Biochemist: The target is a metallopeptidase from a Gammaproteobacteria bacterium, possibly just one domain of it: MNKIEPINEGQKECVIDRTRYLIDEACKIYQRNFELISIDFELKGRVAGMYRTNKNQRVIRYNPYIFAKYFEDNLGSTVPHEVAHYLTDIMFGHSRPHGEEWCGVMQALGAEASRTCDYDLEGIPVRRHQHHAYHCSCMTHEITSRRHNKIQKNKTRCFCNKCHEELRWFRIISAIPDKSGQLI

The starting minibinder is: MTEQEILDEYEEELLEIADEFLEEREKNKKKGKGFSKRLYDLLDEIYKYQRKVEKKGFILYKKF

The two are predicted to dock like this:
């Protein structure tokens, strides 16, 4: 029961239309042209939205599972949040990401300048299921792949909080499909 | 590497840090614990990583 399906094509069109509407409103408010930004629904993990750019391309990415769970809230918060990043980048360039300029744009768009929400993340697909087992004399520790890679590259050292020994790699732990509910 | 491939790599790393933060926050909530030092360290790591990306001429701004 608990697996969330992503937003459907009609819902994606709704999110796209809202994004375009806000950009069109910004053109009126600031009396200048803002191009329609590329939009995709490929954002993974449990982050709701992202404004992403390189030297040549800009895109807003939306998480289709988080939007499915909290559709109306994301329309009213995440969409203007990311549009505001786009507009702020174009108008002001080098500014703090949630600074005075971004807040002013959020206000102009009629949205609250809140940076966080406390969504219930149950049912949202995880991006990574792989962990690593590490040993000390007293217990086995589960370490994320990110921390594991840092340990292997000598970027960090990890110690047991109980016995204070340095942790030693033992094996990979693959995430278990929901069918069994156990890690391998 | 192309600029797109570079940006994909940056996004993957940022999302990994964000996932660790959210996982740890959920664990603390279930245990009735407050906002731990580890949570603050992860937020700081996200911030520092975003600045690193900005110094390379890219932007990755996210909403939890």
């Amino acid at each position: 029961m608990n697996k969330i399906e992503p937003i459907n094509e009609g819902q994606k069109e709704c999110v796209i239309d809202r994004t375009r509407y806000l950009i069109d409103e910004a053109c009126k408010i600031y009396q200048r042209n803002f191009e329609l930004i590329s939009i995709d629904f490929e954002l993974k993990g449990r982050v709701a939205g992202m404004y992403r750019t390189n030297k040549n391309q800009r895109v807003i990415r939306y998480n289709p599972y988080i939007f499915a769970k909290y559709f109306e809230d994301n329309l009213g918060s995440t969409v203007p949040h990311e549009v505001a990043h786009y507009l702020t980048d174009i108008m002001f360039g080098h500014s703090r990401p949630h600074g005075e300029e971004w807040c002013g744009v959020m206000q102009a768009l009629g949205a609250e300048a809140s940076r966080t929400c406390d969504y219930d993340l149950e049912g949202i697909p995880v991006r990574r299921h792989q962990h690593h087992a590490y040993h000390c004399s007293c217990m086995t520790h589960e370490i994320t792949s990110r921390r594991h890679n840092k340990i292997q590259k000598n970027k960090t050292r990890c110690f047991c909080n109980k016995c204070h020994e340095e942790l030693r790699w033992f094996r990979i732990i693959s995430a278990i499909p929901d069918k069994s509910g156990q890690l391998i | 590497m192309t600029e797109q491939e570079i940006l994909d790599e940056y996004e993957e790393e940022l999302l990994e840090i964000a996932d660790e933060f959210l996982e740890e926050r959920e664990k603390n909530k279930k245990k009735g614990k407050g906002f731990s030092k580890r949570l603050y360290d992860l937020l700081d790591e996200i911030y520092k990583y975003q600045r690193k990306v900005e110094k390379k001429g890219f932007i990755l701004y996210k909403k939890f």

Structural biologist: Every structure and binding outcome here is predicted rather than measured.

Biochemist: What does L7K/L60E/K63S do to the starting binder?

Structural biologist: It is predicted to diminish binding sharply, and no reliable pose emerges. Originally, L7 in the first helix and L60 in the strand both rest against target R52, while binder K63 lies along target S77, T78 and H81. Charging the two leucine positions may spoil their packing, but the replacements cannot be judged separately.

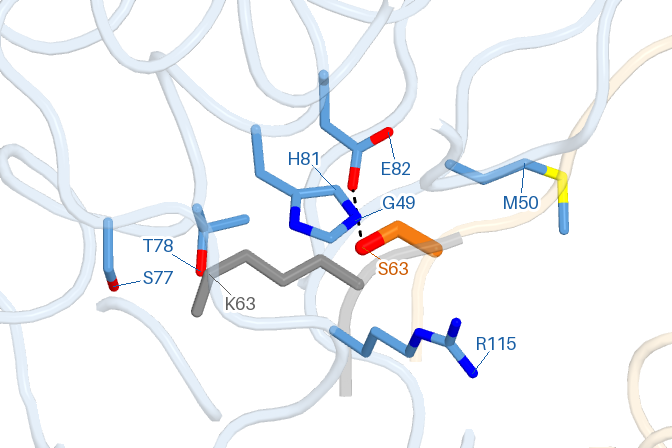
K63S near target S77, T78 and H81, with the old side chain gray, the new one orange and target residues blue. Here and below, any dashes link polar atoms that lie close in one sampled model; the text goes by what most predictions agree on, which may be fewer bonds.

Biochemist: And K63T alone?

Structural biologist: The modelled interaction gets weaker. Threonine keeps the backbone hydrogen bonds to target A48 and G49 and adds one to E82, but gives up lysine's contact with S77 and hydrogen bond to T78. That exchange seems not to pay in this setting.

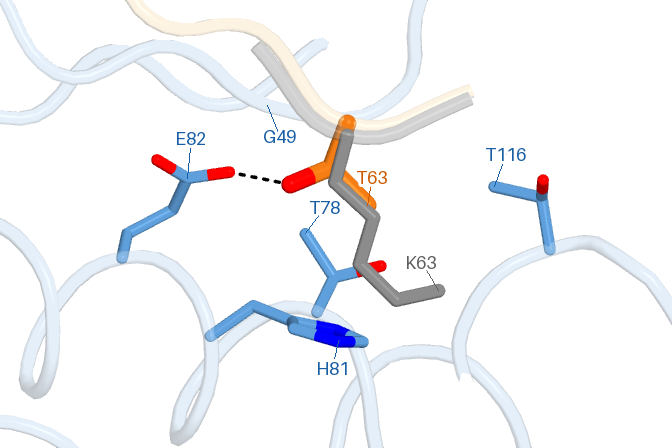
K63T near target T78, H81 and E82, with the old binder laid onto the new pose.

Biochemist: What about Q4E, early in the first helix?

Structural biologist: That is expected to enhance affinity. Glutamine only grazes the target, whereas glutamate forms a salt bridge with target R52 and a hydrogen bond with N54. A negative charge beside that arginine is the likely benefit. This candidate becomes the current lead.

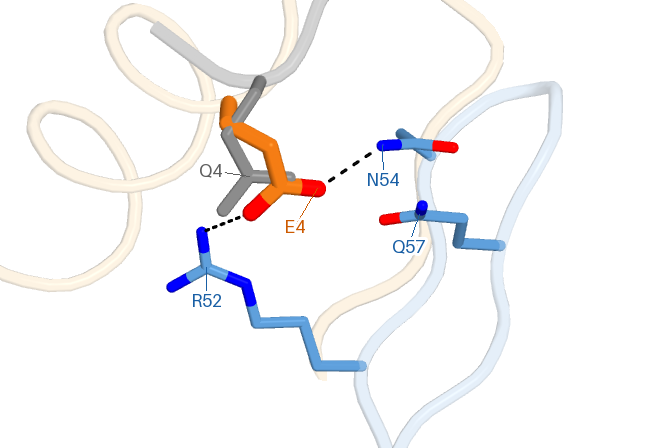
Q4E beside target R52, N54 and Q57.

Biochemist: How does E12W/R38W/I59W compare with it?

Structural biologist: It is strongly disfavored by the calculation. Tryptophan at binder position 12 trades a salt bridge with target R127 for simple contact, and at 38 it replaces a like-charge encounter with target R147. At 59 it loses the backbone pairing with target T53 and the contact with Y51. The lost salt bridge and loosened strand are both plausible costs.

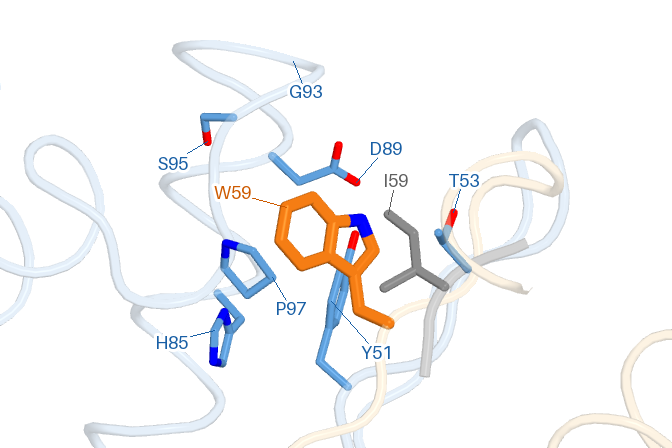
I59W near target Y51, T53 and D89.

Biochemist: What happens with L22I/K62I/K63T?

Structural biologist: This is predicted to boost binding. Binder I22 adds target V47 to the R46 and L121 that leucine already touches. Binder I62 keeps V47 and also reaches M50, while T63 hydrogen bonds to target H81 and E82. Since K63T alone is disfavored in the starting binder, fuller hydrophobic packing by the isoleucines may explain the gain, though neither is isolated. All three join Q4E in the current lead.

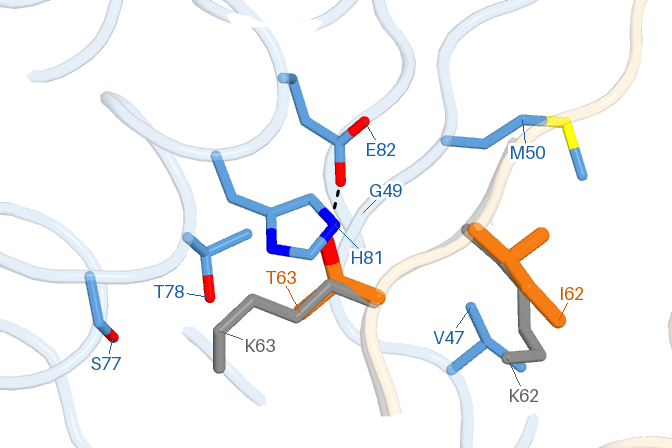
K62I and K63T near target V47, M50, H81 and E82.

Biochemist: Then what does I62Y do?

Structural biologist: The modelled interaction gets much weaker. Tyrosine still touches target V47 and M50, but binder T63 loses contact with target G49, and binder E3 loses its salt bridge to target K55. The ring may shift the binder, although the contacts hardly explain so large a drop.

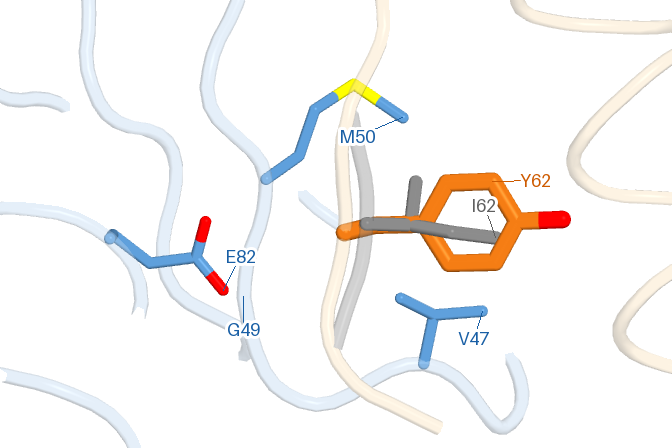
I62Y beside target V47, G49 and M50.

Biochemist: And I59L, in the same strand?

Structural biologist: Predicted binding is essentially unchanged, so the current lead stays. Leucine exchanges contact with target Y51 for D89 and preserves the backbone pairing with T53. That pairing may matter more than the exact shape of the aliphatic side chain.

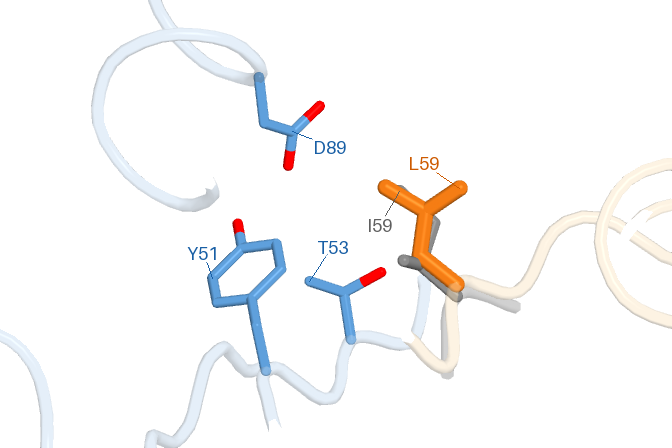
I59L among target Y51, T53 and D89.

Biochemist: How does E3H/E11K/E16H fare?

Structural biologist: It is expected to reduce affinity greatly, with no dependable pose. In the current lead, E3 pairs with target K55 and E11 with target R52 and R61, while binder E16 makes only glancing contact. Placing lysine near those arginines is an obvious suspect, but the histidines could contribute.

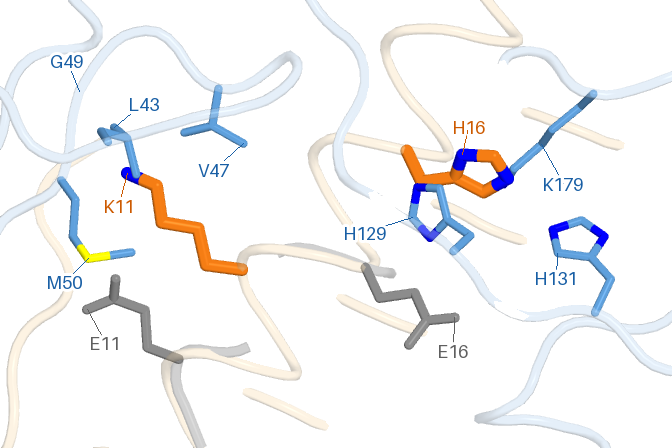
E11K and E16H with target M50 and H129, the variant laid onto the earlier design's pose.

Biochemist: What about L15I/D19N/E23D?

Structural biologist: The calculation disfavors it. Binder L15 nestles among target L43, V47, M50 and R127, whereas isoleucine retains only M50. Binder N19 loses the salt bridge to target R127, and D23 keeps its salt bridge to target R46 with less packing. Even these conservative replacements thin the interface, with position 15 a plausible but unproven culprit.

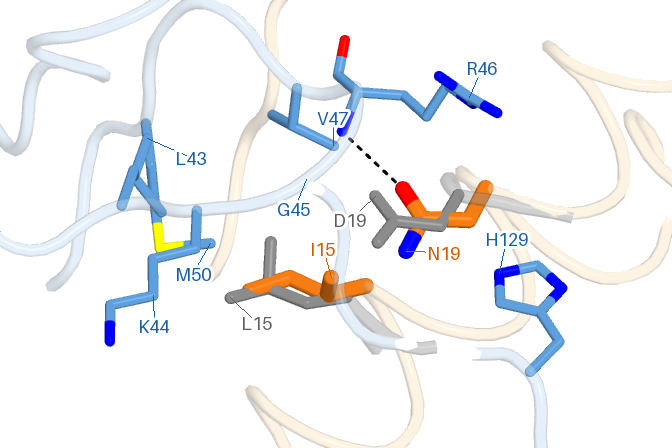
L15I and D19N near target L43, R46, V47 and M50.

Biochemist: And E54K, in the second helix?

Structural biologist: It makes no real difference to predicted affinity and is not kept. Glutamate has no consistent partner, and lysine's new hydrogen bond to the backbone of target S95 apparently adds little.

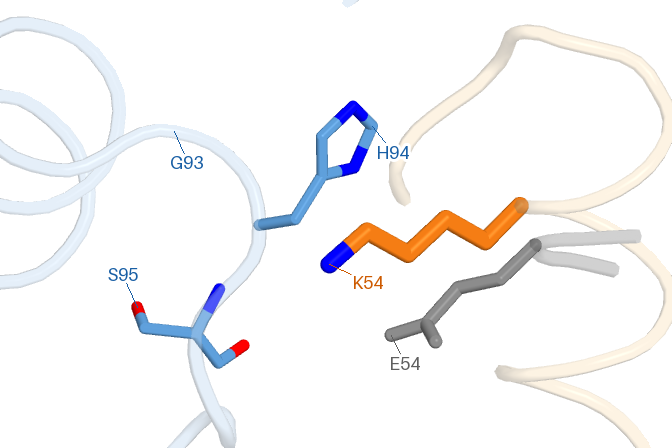
E54K near target G93, H94 and S95.

Biochemist: What comes of E4N/D19Y/I22Q?

Structural biologist: The modelled interaction holds about level, and the current lead stands. Binder N4 swaps the salt bridge for hydrogen bonding around target R52, N54 and Q57. Binder Y19 leaves target R46 and R127 for V126, while Q22 loses target V47 but hydrogen bonds to the R46 backbone. Gains may offset losses, so the salt bridges at 4 and 19 do not look indispensable.

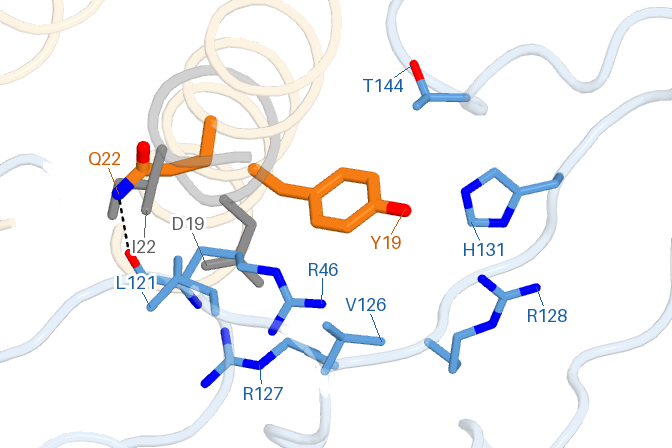
D19Y and I22Q near target R46, L121, V126 and R127.

Biochemist: And R38K/I62Y/T63S?

Structural biologist: That is predicted to diminish binding. Neither residue at binder position 38 engages the target consistently. Binder Y62 still meets target V47 and M50, but S63 loses the backbone bond to target A48 and the contact with T78. Tyrosine is already costly alone, and the drop here is smaller, so serine cannot be assigned the blame.

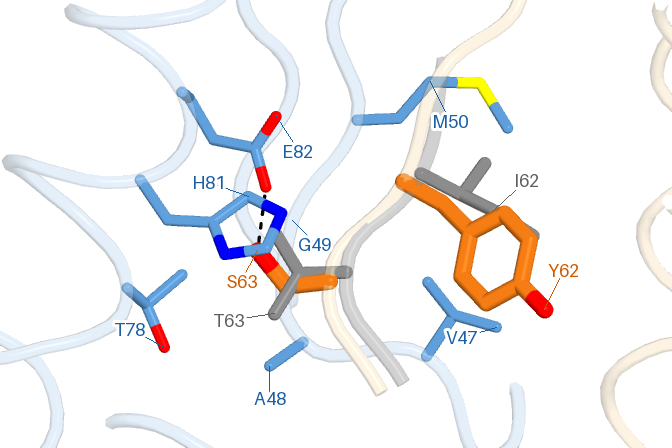
I62Y and T63S near target V47, A48, M50, T78 and E82.

Biochemist: What does F64Y do at the binder's end?

Structural biologist: The calculation is indifferent, and it is not adopted. Phenylalanine has no lasting contact in the current lead, and tyrosine merely brushes target C117, leaving the hydroxyl little to do.

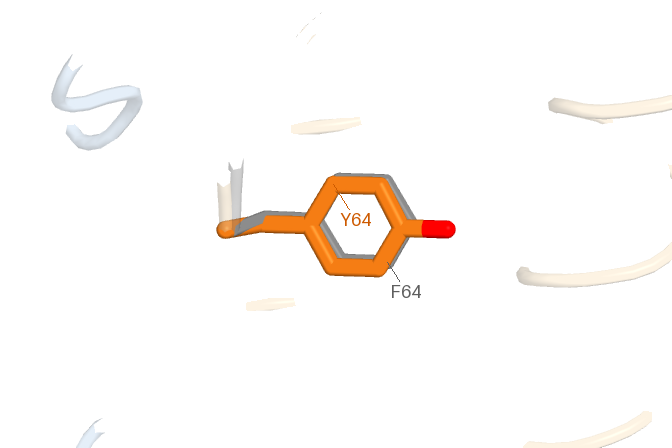
F64Y, with no target residue close enough to be drawn.

Biochemist: What about E26V, back in the first helix?

Structural biologist: Expected affinity stays about the same, as does the current lead. Valine removes a negative charge near target D118 and still touches L121. That suggests the repulsion is mild, perhaps screened by solvent.

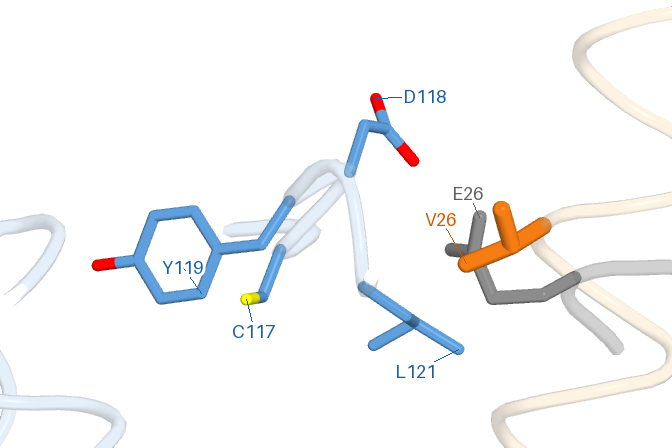
E26V beside target D118 and L121.

Biochemist: How does D8S/E11Q/A18L come out?

Structural biologist: It is expected to reduce affinity substantially. At binder positions 8 and 11, salt bridges to target R52, and from 11 to R61, become neutral hydrogen bonds. Binder L18 presses on target V47, while L15 loses target L43 and M50. Lost charge pairing, crowding by the new leucine, or both could be responsible.

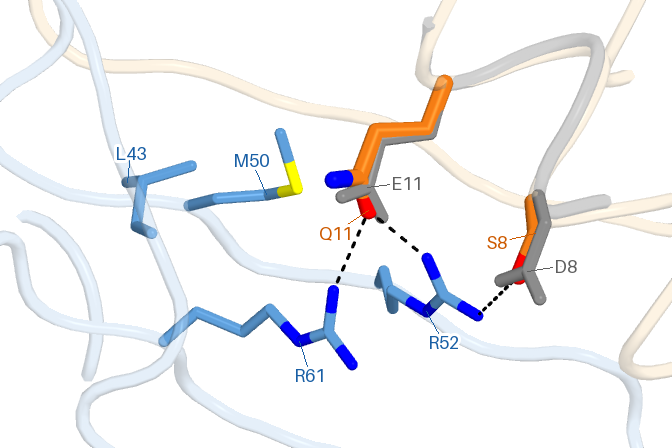
D8S and E11Q near target M50, R52 and R61.

Biochemist: And E11G/E26R/I62N?

Structural biologist: The modelled interaction gets far weaker. Glycine at binder position 11 removes the salt bridges to target R52 and R61 and may destabilize the helix. Binder R26 finds no regular partner, and polar N62 only skims target V47 and M50. Both charge pairing and hydrophobic packing suffer, in unknown proportions.

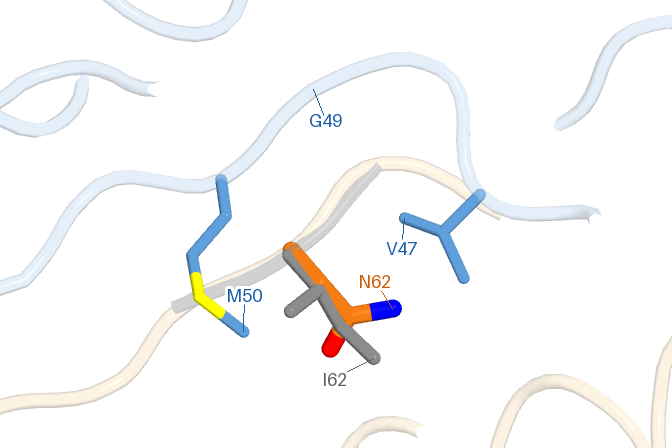
I62N near target V47, G49 and M50.

Biochemist: What does E23N do?

Structural biologist: Predicted binding scarcely moves, so it is not carried forward. Asparagine replaces the salt bridge and packing at target R46 with a hydrogen bond, which seems sufficient here.

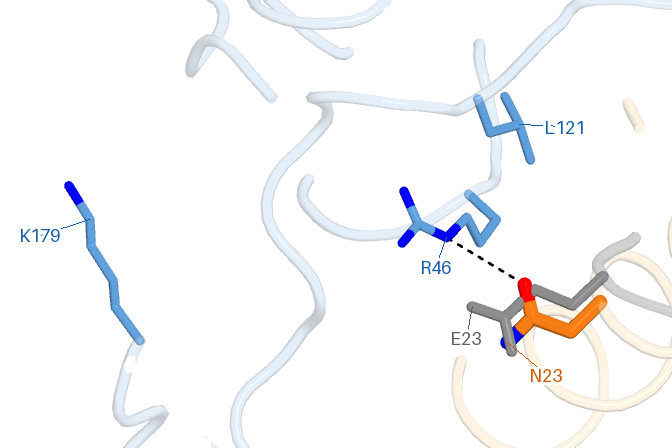
E23N near target R46 and L121.

Biochemist: Which design is best overall?

Structural biologist: The one carrying Q4E/L22I/K62I/K63T, which has a confidently modelled interface and is predicted to bind far better than the start: MTEEEILDEYEEELLEIADEFIEEREKNKKKGKGFSKRLYDLLDEIYKYQRKVEKKGFILYITF

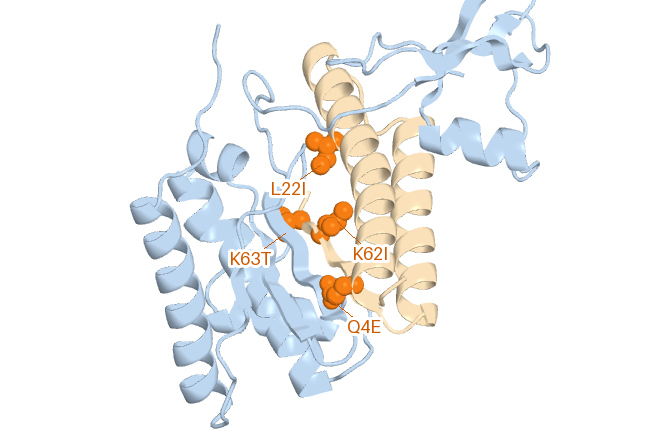
The final complex, with the target pale blue, the binder pale orange and side chains that differ from the start as orange spheres.

Biochemist: So what does this target want from a binder?

Structural biologist: The predictions favor an acidic helix face against the target's basic residues. Binder E4, D8 and E11 gather around target R52, with E11 also reaching R61, and binder E12 and D19 meet target R127. Every candidate that replaces E11 is strongly disfavored, though always alongside other replacements.

They also favor aliphatic side chains on the target's L43, V47, M50 and L121 surface, supplied by leucine at binder position 15 and isoleucines at 22 and 62. The binder's strand should keep its backbone pairing with target A48, G49, Y51 and T53, with isoleucine or leucine at 59. Threonine at 63 suits target H81 and E82 in the final combination, but is no improvement alone.

Binder positions 23, 26, 54 and 64 tolerate their single replacements without predicted gain. The clearest thing to avoid is tyrosine at 62. Combined replacements also argue against asparagine there, charges at 7 and 60, tryptophan at 59, and stripping the acids that face target R52 and R61.